Biochemist: The target is a DUF3168 domain-containing protein from the canis group.

Target sequence: MTNITKEIFNSIIKLFKSNNNLTNTITDIYDVIPNKVSLPYIYIYISNLKTLNTFNSNMLKIQLSCKIYCYQSNTLYTILNLITDLLVNHKSDIPNFEYEIAPEYSYNTNQHNEIAYALLNFTILAKKTHVNTTTN

Starting minibinder sequence: SVFDELSPELQERFREVVEEAKRRGDYREGIDQGVNIINLYEAENGDDEFLSDDEFDDFLDFIRQVFSQ

The predicted pose of the binder on its target:
Amino acid sequence: MTNITKEIFNSIIKLFKSNNNLTNTITDIYDVIPNKVSLPYIYIYISNLKTLNTFNSNMLKIQLSCKIYCYQSNTLYTILNLITDLLVNHKSDIPNFEYEIAPEYSYNTNQHNEIAYALLNFTILAKKTHVNTTTN
Amino acid sequence: SVFDELSPELQERFREVVEEAKRRGDYREGIDQGVNIINLYEAENGDDEFLSDDEFDDFLDFIRQVFSQ
Repeated sequence: MTNITKEIFNSIIKLFKSNNNLTNTITDIYDVIPNKVSLPYIYIYISNLKTLNTFNSNMLKIQLSCKIYCYQSNTLYTILNLITDLLVNHKSDIPNFEYEIAPEYSYNTNQHNEIAYALLNFTILAKKTHVNTTTN
Repeated sequence: SVFDELSPELQERFREVVEEAKRRGDYREGIDQGVNIINLYEAENGDDEFLSDDEFDDFLDFIRQVFSQ
């Protein structure tokens, strides 16, 4: 129960790191800003967390953000396409919990001098699995 | 400038990483570590927003000045 947010966050990082096309394109994915970096890289963090107590369930709304830094806009859009494809196609369950990545995501991109960069935002909804269906 | 708004620790760290990059003759490493300092600054202030174009120019100009000396 405790640390379910951490488990979900680590599952997303593991999802990104499991894709060879993504890991061959970037130098690393960070959840803690390191002492040294090399572009291109992704910094991922939880930007907001809410607990939603609904009738018969507790839900978590987890907003995740990715800051992506590259030297070339082609590389930036390649990374964005890889990430969003992974998010849209990802289905994963943790025992006794179900989480889903909301189909809506948003990103803003910019190019300034030598740096192309983006902020990608998406949401995860997590809830306990309730199975009250009675089979005949 | 935005450089002056960094904490003294971040200002010193920024100068150190850029001077090290200069000693190695690696301008691209200077840019890499400058971007990292920007991320550290944004994380200290809890901002989800990027620096403005003018603020990015200030950081890039600082790096160019160090390499031109």

Structural biologist: All structures and binding effects here are computed from modelled interfaces, not measured.

Biochemist: What does the first trial, Asp32Gln in the binder's second helix, do?

Structural biologist: The modelled interface deteriorates. Asp32 rests against the target's Val37, Ser38 and Leu39 and hydrogen-bonds to its Tyr71. With glutamine, the binder has no reliable placement, perhaps because this spot needs a shorter side chain. The starting design remains the template.

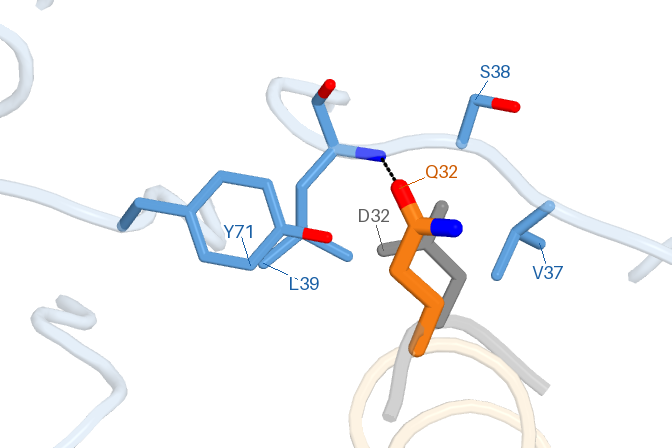
Asp32Gln beside target Val37, Ser38, Leu39 and Tyr71, with the old side chain gray, the new one orange and target residues blue. These views use one predicted model apiece and draw its polar contacts as dashes; only those that persist from model to model count as bonds in the text.

Biochemist: And Phe50Leu, in the loop before the third helix?

Structural biologist: That is expected to enhance affinity, and it enters the template. Both side chains touch target Tyr117, Ala118 and Leu119, but leucine trades Lys67 and Tyr69 for Asn108 and Thr109. A smaller, branched group may fit these strands more easily. Binder Tyr27 also gains a hydrogen bond to target Glu114, and binder Asp32 one to the target's Leu39 backbone.

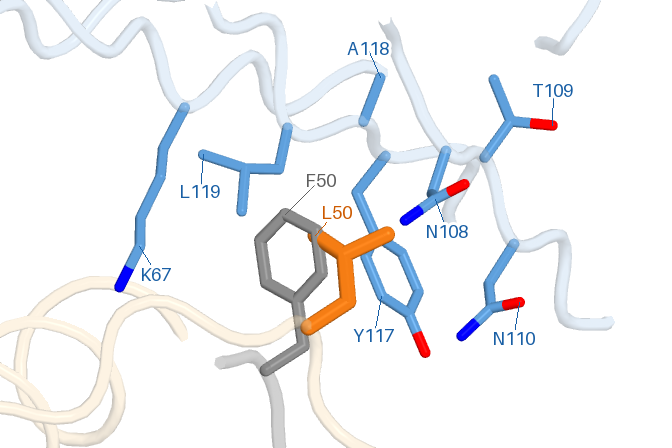
Phe50Leu with target Lys67, Asn108, Thr109 and Tyr117 to Leu119.

Biochemist: How does Gln33Asn, in the second helix, compare with this template?

Structural biologist: The modelled interaction gets much weaker. Gln33 lies along target Lys36 and hydrogen-bonds to the Val37 backbone, whereas the variant finds no dependable binding arrangement. Asparagine offers the same amide one carbon shorter, so it may fall short of that backbone.

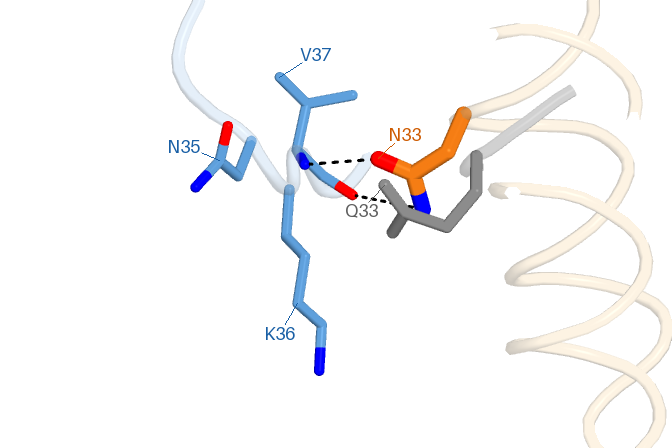
Gln33Asn near target Asn35, Lys36 and Val37.

Biochemist: What about Leu40Tyr, further along that helix?

Structural biologist: It is predicted to be harmful, so leucine stays. Tyrosine keeps leucine's contact with target Ile33 and adds hydrogen bonds to the backbone of Ile33 and Pro34. However, binder Tyr27 loses target Glu114, and binder Asp32 loses its bond to target Leu39. Accommodating the ring may shift the helix.

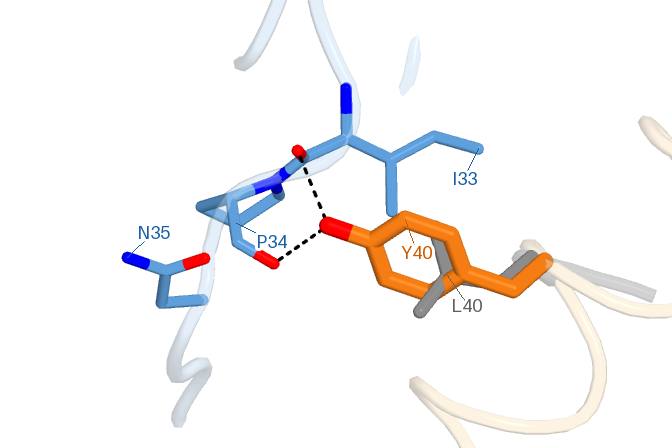
Leu40Tyr beside target Ile33, Pro34 and Asn35.

Biochemist: How does Leu60Tyr fare in the third helix?

Structural biologist: The modelled interface deteriorates. Leu60 only grazes target His112, while tyrosine spreads across Asn113, Glu114 and Ile115. Yet the same bonds from binder Tyr27 and Asp32 disappear, suggesting that the added bulk costs more elsewhere than it gains locally.

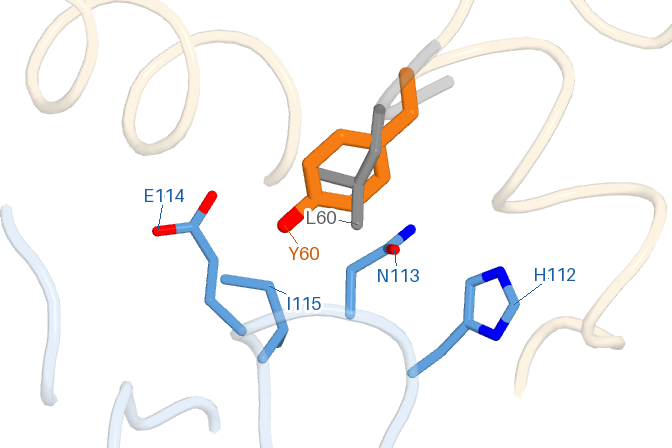
Leu60Tyr with target His112, Asn113, Glu114 and Ile115.

Biochemist: And Leu60Gln at the same position?

Structural biologist: This is predicted to be strongly deleterious, and the complex has no trustworthy geometry. Leucine's faint target contact doesn't explain that. Since both replacements do worse, a moderately sized hydrophobic group may support the binder's own packing. The template keeps Leu60.

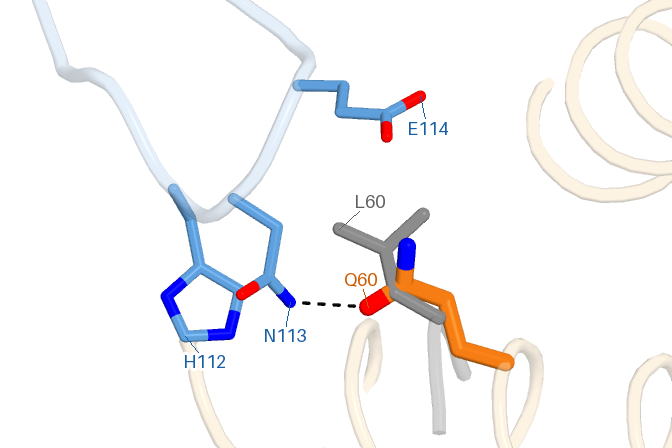
Leu60Gln near target His112, Asn113 and Glu114.

Biochemist: What happens with Tyr27Trp and Asn36Glu together, both in the second helix?

Structural biologist: The pair is expected to reduce affinity sharply. In the template, Tyr27 bonds to target Glu114, while Asn36 touches target Val37 and bonds to the backbone of Pro34 and Asn35. The variant cannot be placed with confidence. Tryptophan lacks the hydroxyl and glutamate cannot donate to backbone carbonyls, but either substitution could be responsible.

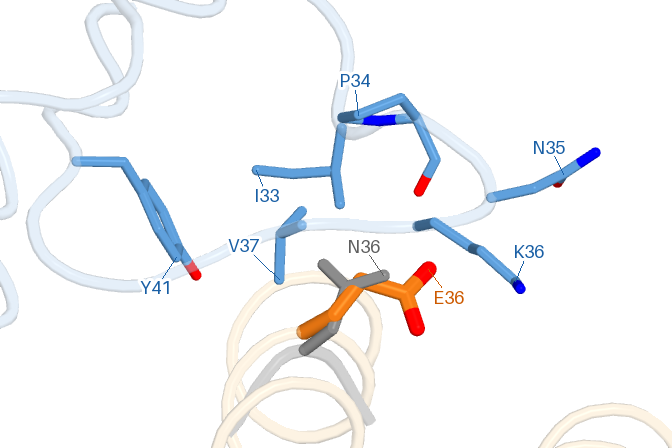
Asn36Glu with target Ile33 to Val37 and Tyr41.

Biochemist: And Glu42Asn in the second helix with Arg64Ile in the third?

Structural biologist: The modelled interaction becomes far weaker, with no convincing docked arrangement. Glu42 forms a salt bridge with target Lys67, and Arg64 just brushes target Glu114. Losing the bridge is a plausible cause, though this trial doesn't isolate it. Neither substitution is kept.

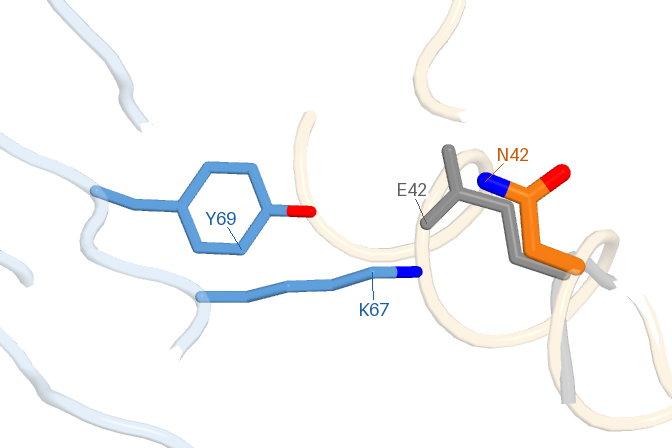
Glu42Asn near target Lys67 and Tyr69, with the variant laid onto the earlier design's pose.

Biochemist: What does Gln33Asn do when combined with Asn36Gln?

Structural biologist: Together they are predicted to be very harmful. Both original amides bond to the backbone of the target's Pro34 to Val37 loop, and exchanging them leaves the binding mode uncertain. Gln33Asn alone behaves similarly, so this says little about position 36.

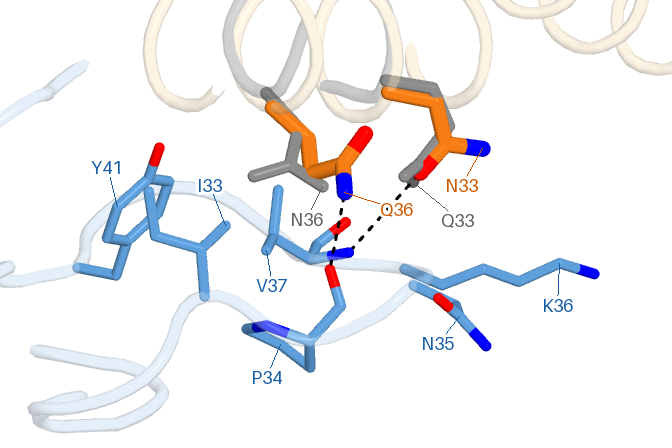
Asn36Gln and Gln33Asn beside target Ile33 to Val37 and Tyr41.

Biochemist: Then what about Asn36Gln by itself?

Structural biologist: The modelled interface improves, and glutamine joins the template. It gives up the bond to target Asn35, but keeps the Pro34 backbone bond and the Val37 contact while reaching Ile33. The extra methylene probably adds nonpolar contact without sacrificing the amide. Binder Asn39 also meets target Tyr43, although binder Arg28 and Ile31 lose interactions with target Tyr71.

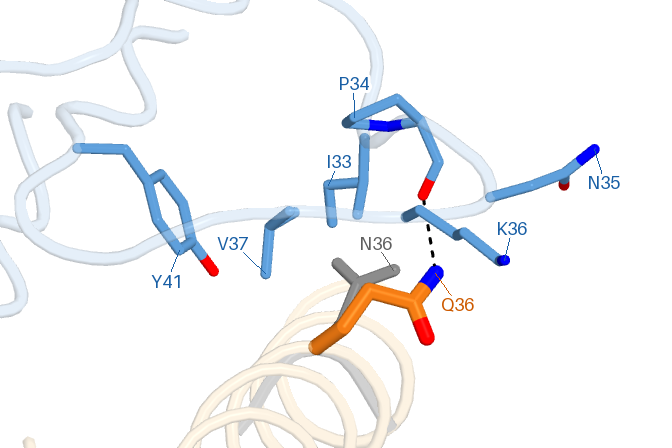
Asn36Gln with target Ile33 to Val37 and Tyr41.

Biochemist: How about Asp47Arg in the loop, with Asp57Gly in the third helix?

Structural biologist: This pair is predicted to be beneficial, and both are carried forward. Position 47 bonds to target Lys67 through its own backbone either way, while glycine surrenders Asp57's hydrogen bond to target His112. Binder Arg28 and Ile31 recover their Tyr71 interactions. The local contacts don't explain the gain, and neither substitution can claim it alone.

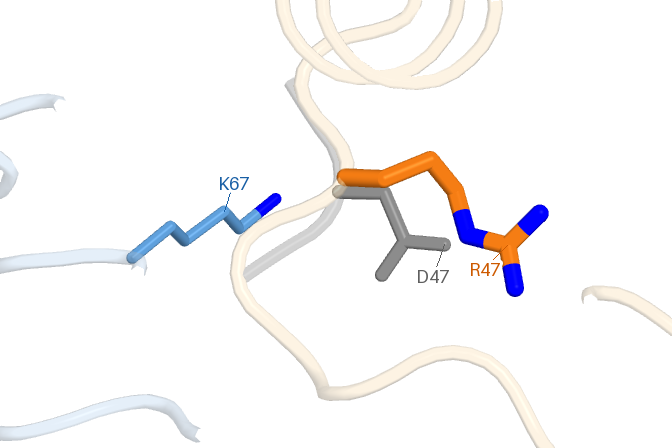
Asp47Arg beside target Lys67.

Biochemist: What comes of Phe56Met, also in the third helix?

Structural biologist: The modelled interaction gets stronger, so the template takes methionine. Phenylalanine contacts target Tyr69, Ile115 and Tyr117, while methionine lies against His112 and Tyr117. Its flexible, sulfur-containing chain may adapt to those rings better than a rigid phenyl group does.

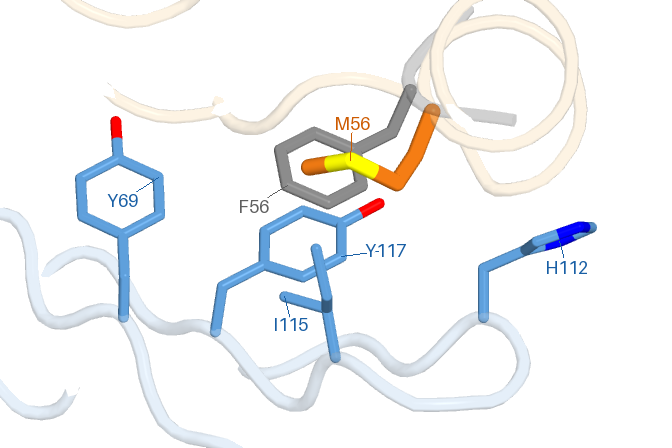
Phe56Met among target Tyr69, His112, Ile115 and Tyr117.

Biochemist: And Arg28Met with Gln36Asn, in the second helix?

Structural biologist: They are expected to reduce affinity. Methionine preserves Arg28's contact and backbone bond with target Tyr71. Asparagine regains the bond to target Asn35 but no longer reaches Ile33, and binder Arg64 loses a salt bridge it now makes with target Glu114. This fits the earlier preference for Gln36, though Met28 may contribute.

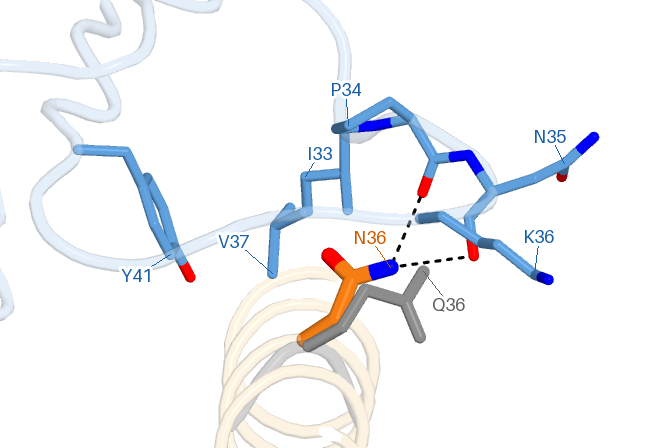
Gln36Asn with target Ile33 to Val37 and Tyr41.

Biochemist: Does Asp48Glu, in the loop, change anything?

Structural biologist: It is predicted to be neutral, and the template retains aspartate. Asp48 hydrogen-bonds to target Tyr45, whereas glutamate only skims Tyr45, Ser47 and Leu119. That bond therefore seems dispensable.

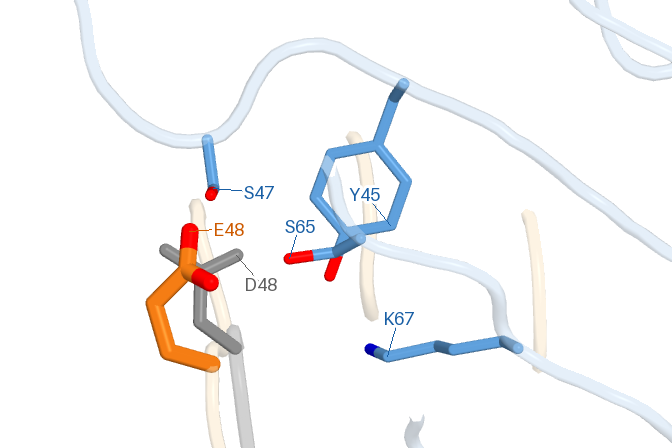
Asp48Glu near target Tyr45, Ser47, Ser65 and Lys67.

Biochemist: What about Arg47Gln in the loop with Asp53Gly in the third helix?

Structural biologist: The modelled interface deteriorates. Gln47 keeps the backbone bond to target Lys67. Asp53, however, nestles against target His112 and bonds to it through both side chain and backbone, while glycine makes only glancing contacts. That loss is the likelier cause, although the substitutions aren't separated.

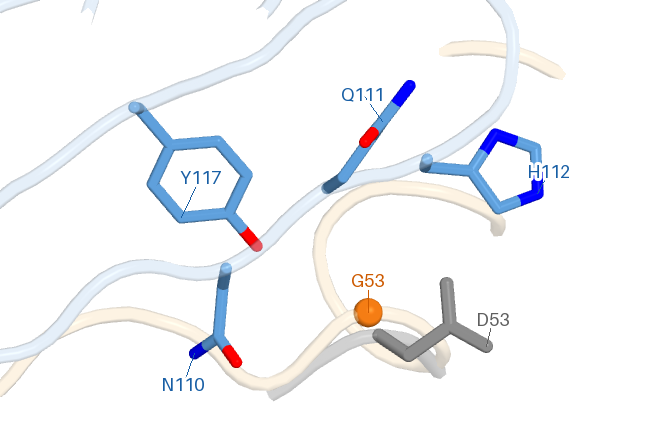
Asp53Gly with target Asn110, Gln111, His112 and Tyr117.

Biochemist: How do Tyr27Met and Asp32Ser fare in the second helix?

Structural biologist: The combination is predicted to be deleterious. Methionine loses Tyr27's bond to target Glu114 and finds no lasting partner. Serine still bonds to target Tyr71 and touches Val37, but lacks aspartate's Ser38 contact and bond to the Leu39 backbone. Either loss could matter, and neither substitution is adopted.

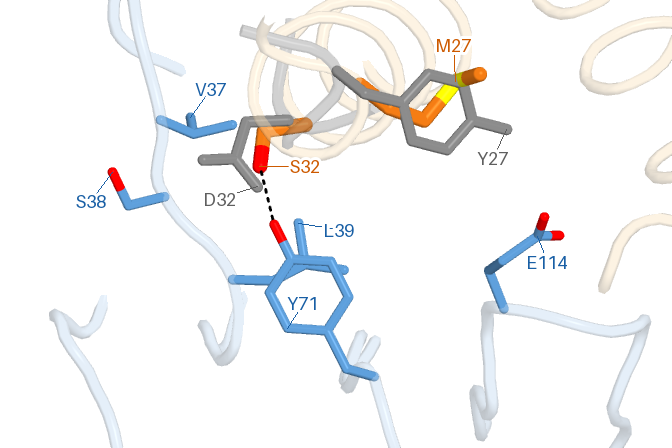
Asp32Ser and Tyr27Met with target Val37, Ser38, Leu39, Tyr71 and Glu114.

Biochemist: And Gln33Arg, in the same helix?

Structural biologist: The modelled interaction gets weaker. Arginine still lies along target Lys36, but brings positive charges together and loses the bond to the Val37 backbone. Taken with the asparagine result, this suggests that the site needs both glutamine's reach and its neutrality.

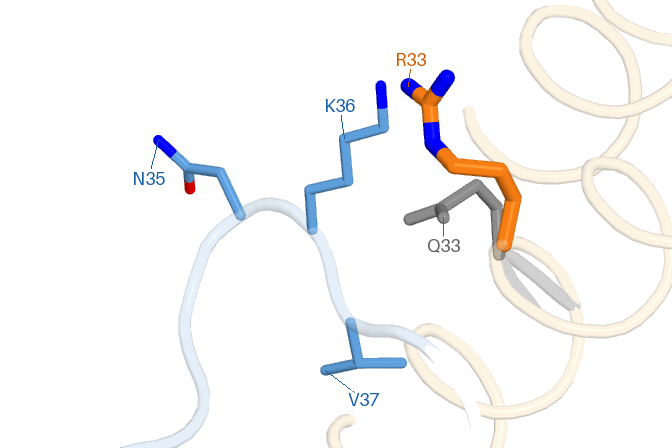
Gln33Arg beside target Asn35, Lys36 and Val37.

Biochemist: What does Asp32Asn do next door?

Structural biologist: It is predicted to be harmless but no gain, so aspartate stays. Asparagine preserves the Ser38 contact and the bonds to Tyr71 and the Leu39 backbone on the target, although binder Arg28 loses its bond to Tyr71. Considering the glutamine and serine variants too, length and hydrogen bonding seem more important here than charge.

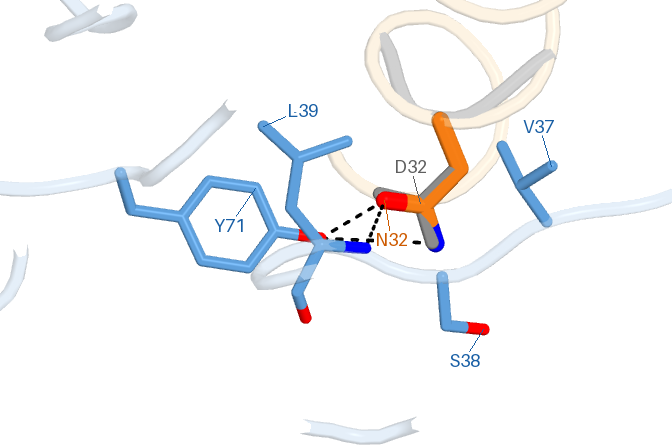
Asp32Asn with target Val37, Ser38, Leu39 and Tyr71.

Biochemist: Which design is best overall?

Structural biologist: The template carrying Asn36Gln, Asp47Arg, Phe50Leu, Phe56Met and Asp57Gly. Its modelled interface is confidently placed and greatly improved over the start.

Final sequence: SVFDELSPELQERFREVVEEAKRRGDYREGIDQGVQIINLYEAENGRDELLSDDEMGDFLDFIRQVFSQ

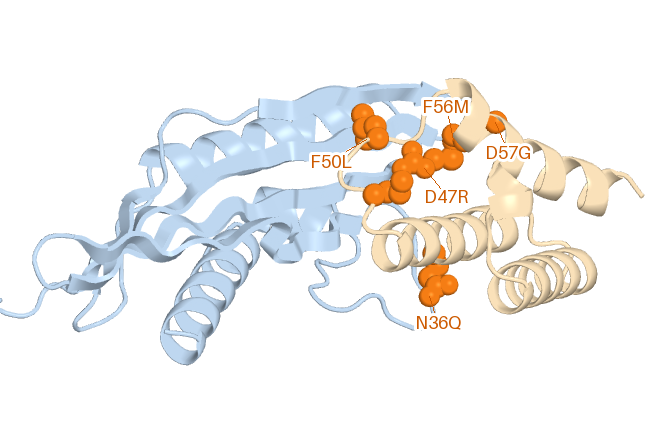
The final complex, with the target pale blue, the binder pale orange and side chains differing from the start as orange spheres.

Biochemist: So what does this target want from a binder?

Structural biologist: The predictions favor a second helix that hydrogen-bonds to the backbone of the target's Pro34 to Leu39 loop, using aspartate or asparagine at binder position 32 and glutamines at 33 and 36. Binder Arg28, Ile31, Val35 and Asn39 cover the target's tyrosine-rich surface, though their individual importance is untested.

They also favor leucine at binder position 50 and methionine at 56 over phenylalanine, both against target Tyr117. Binder Tyr27, Glu42 and Asp53 look worth keeping as polar partners for target Glu114, Lys67 and His112, respectively, although that evidence comes from paired substitutions.

In the binder, the predictions argue against lengthening residue 32, shortening residue 33 or making it positive, and replacing Leu40 with tyrosine or Leu60 with tyrosine or glutamine. Extra local contacts can come at the expense of hydrogen bonds elsewhere.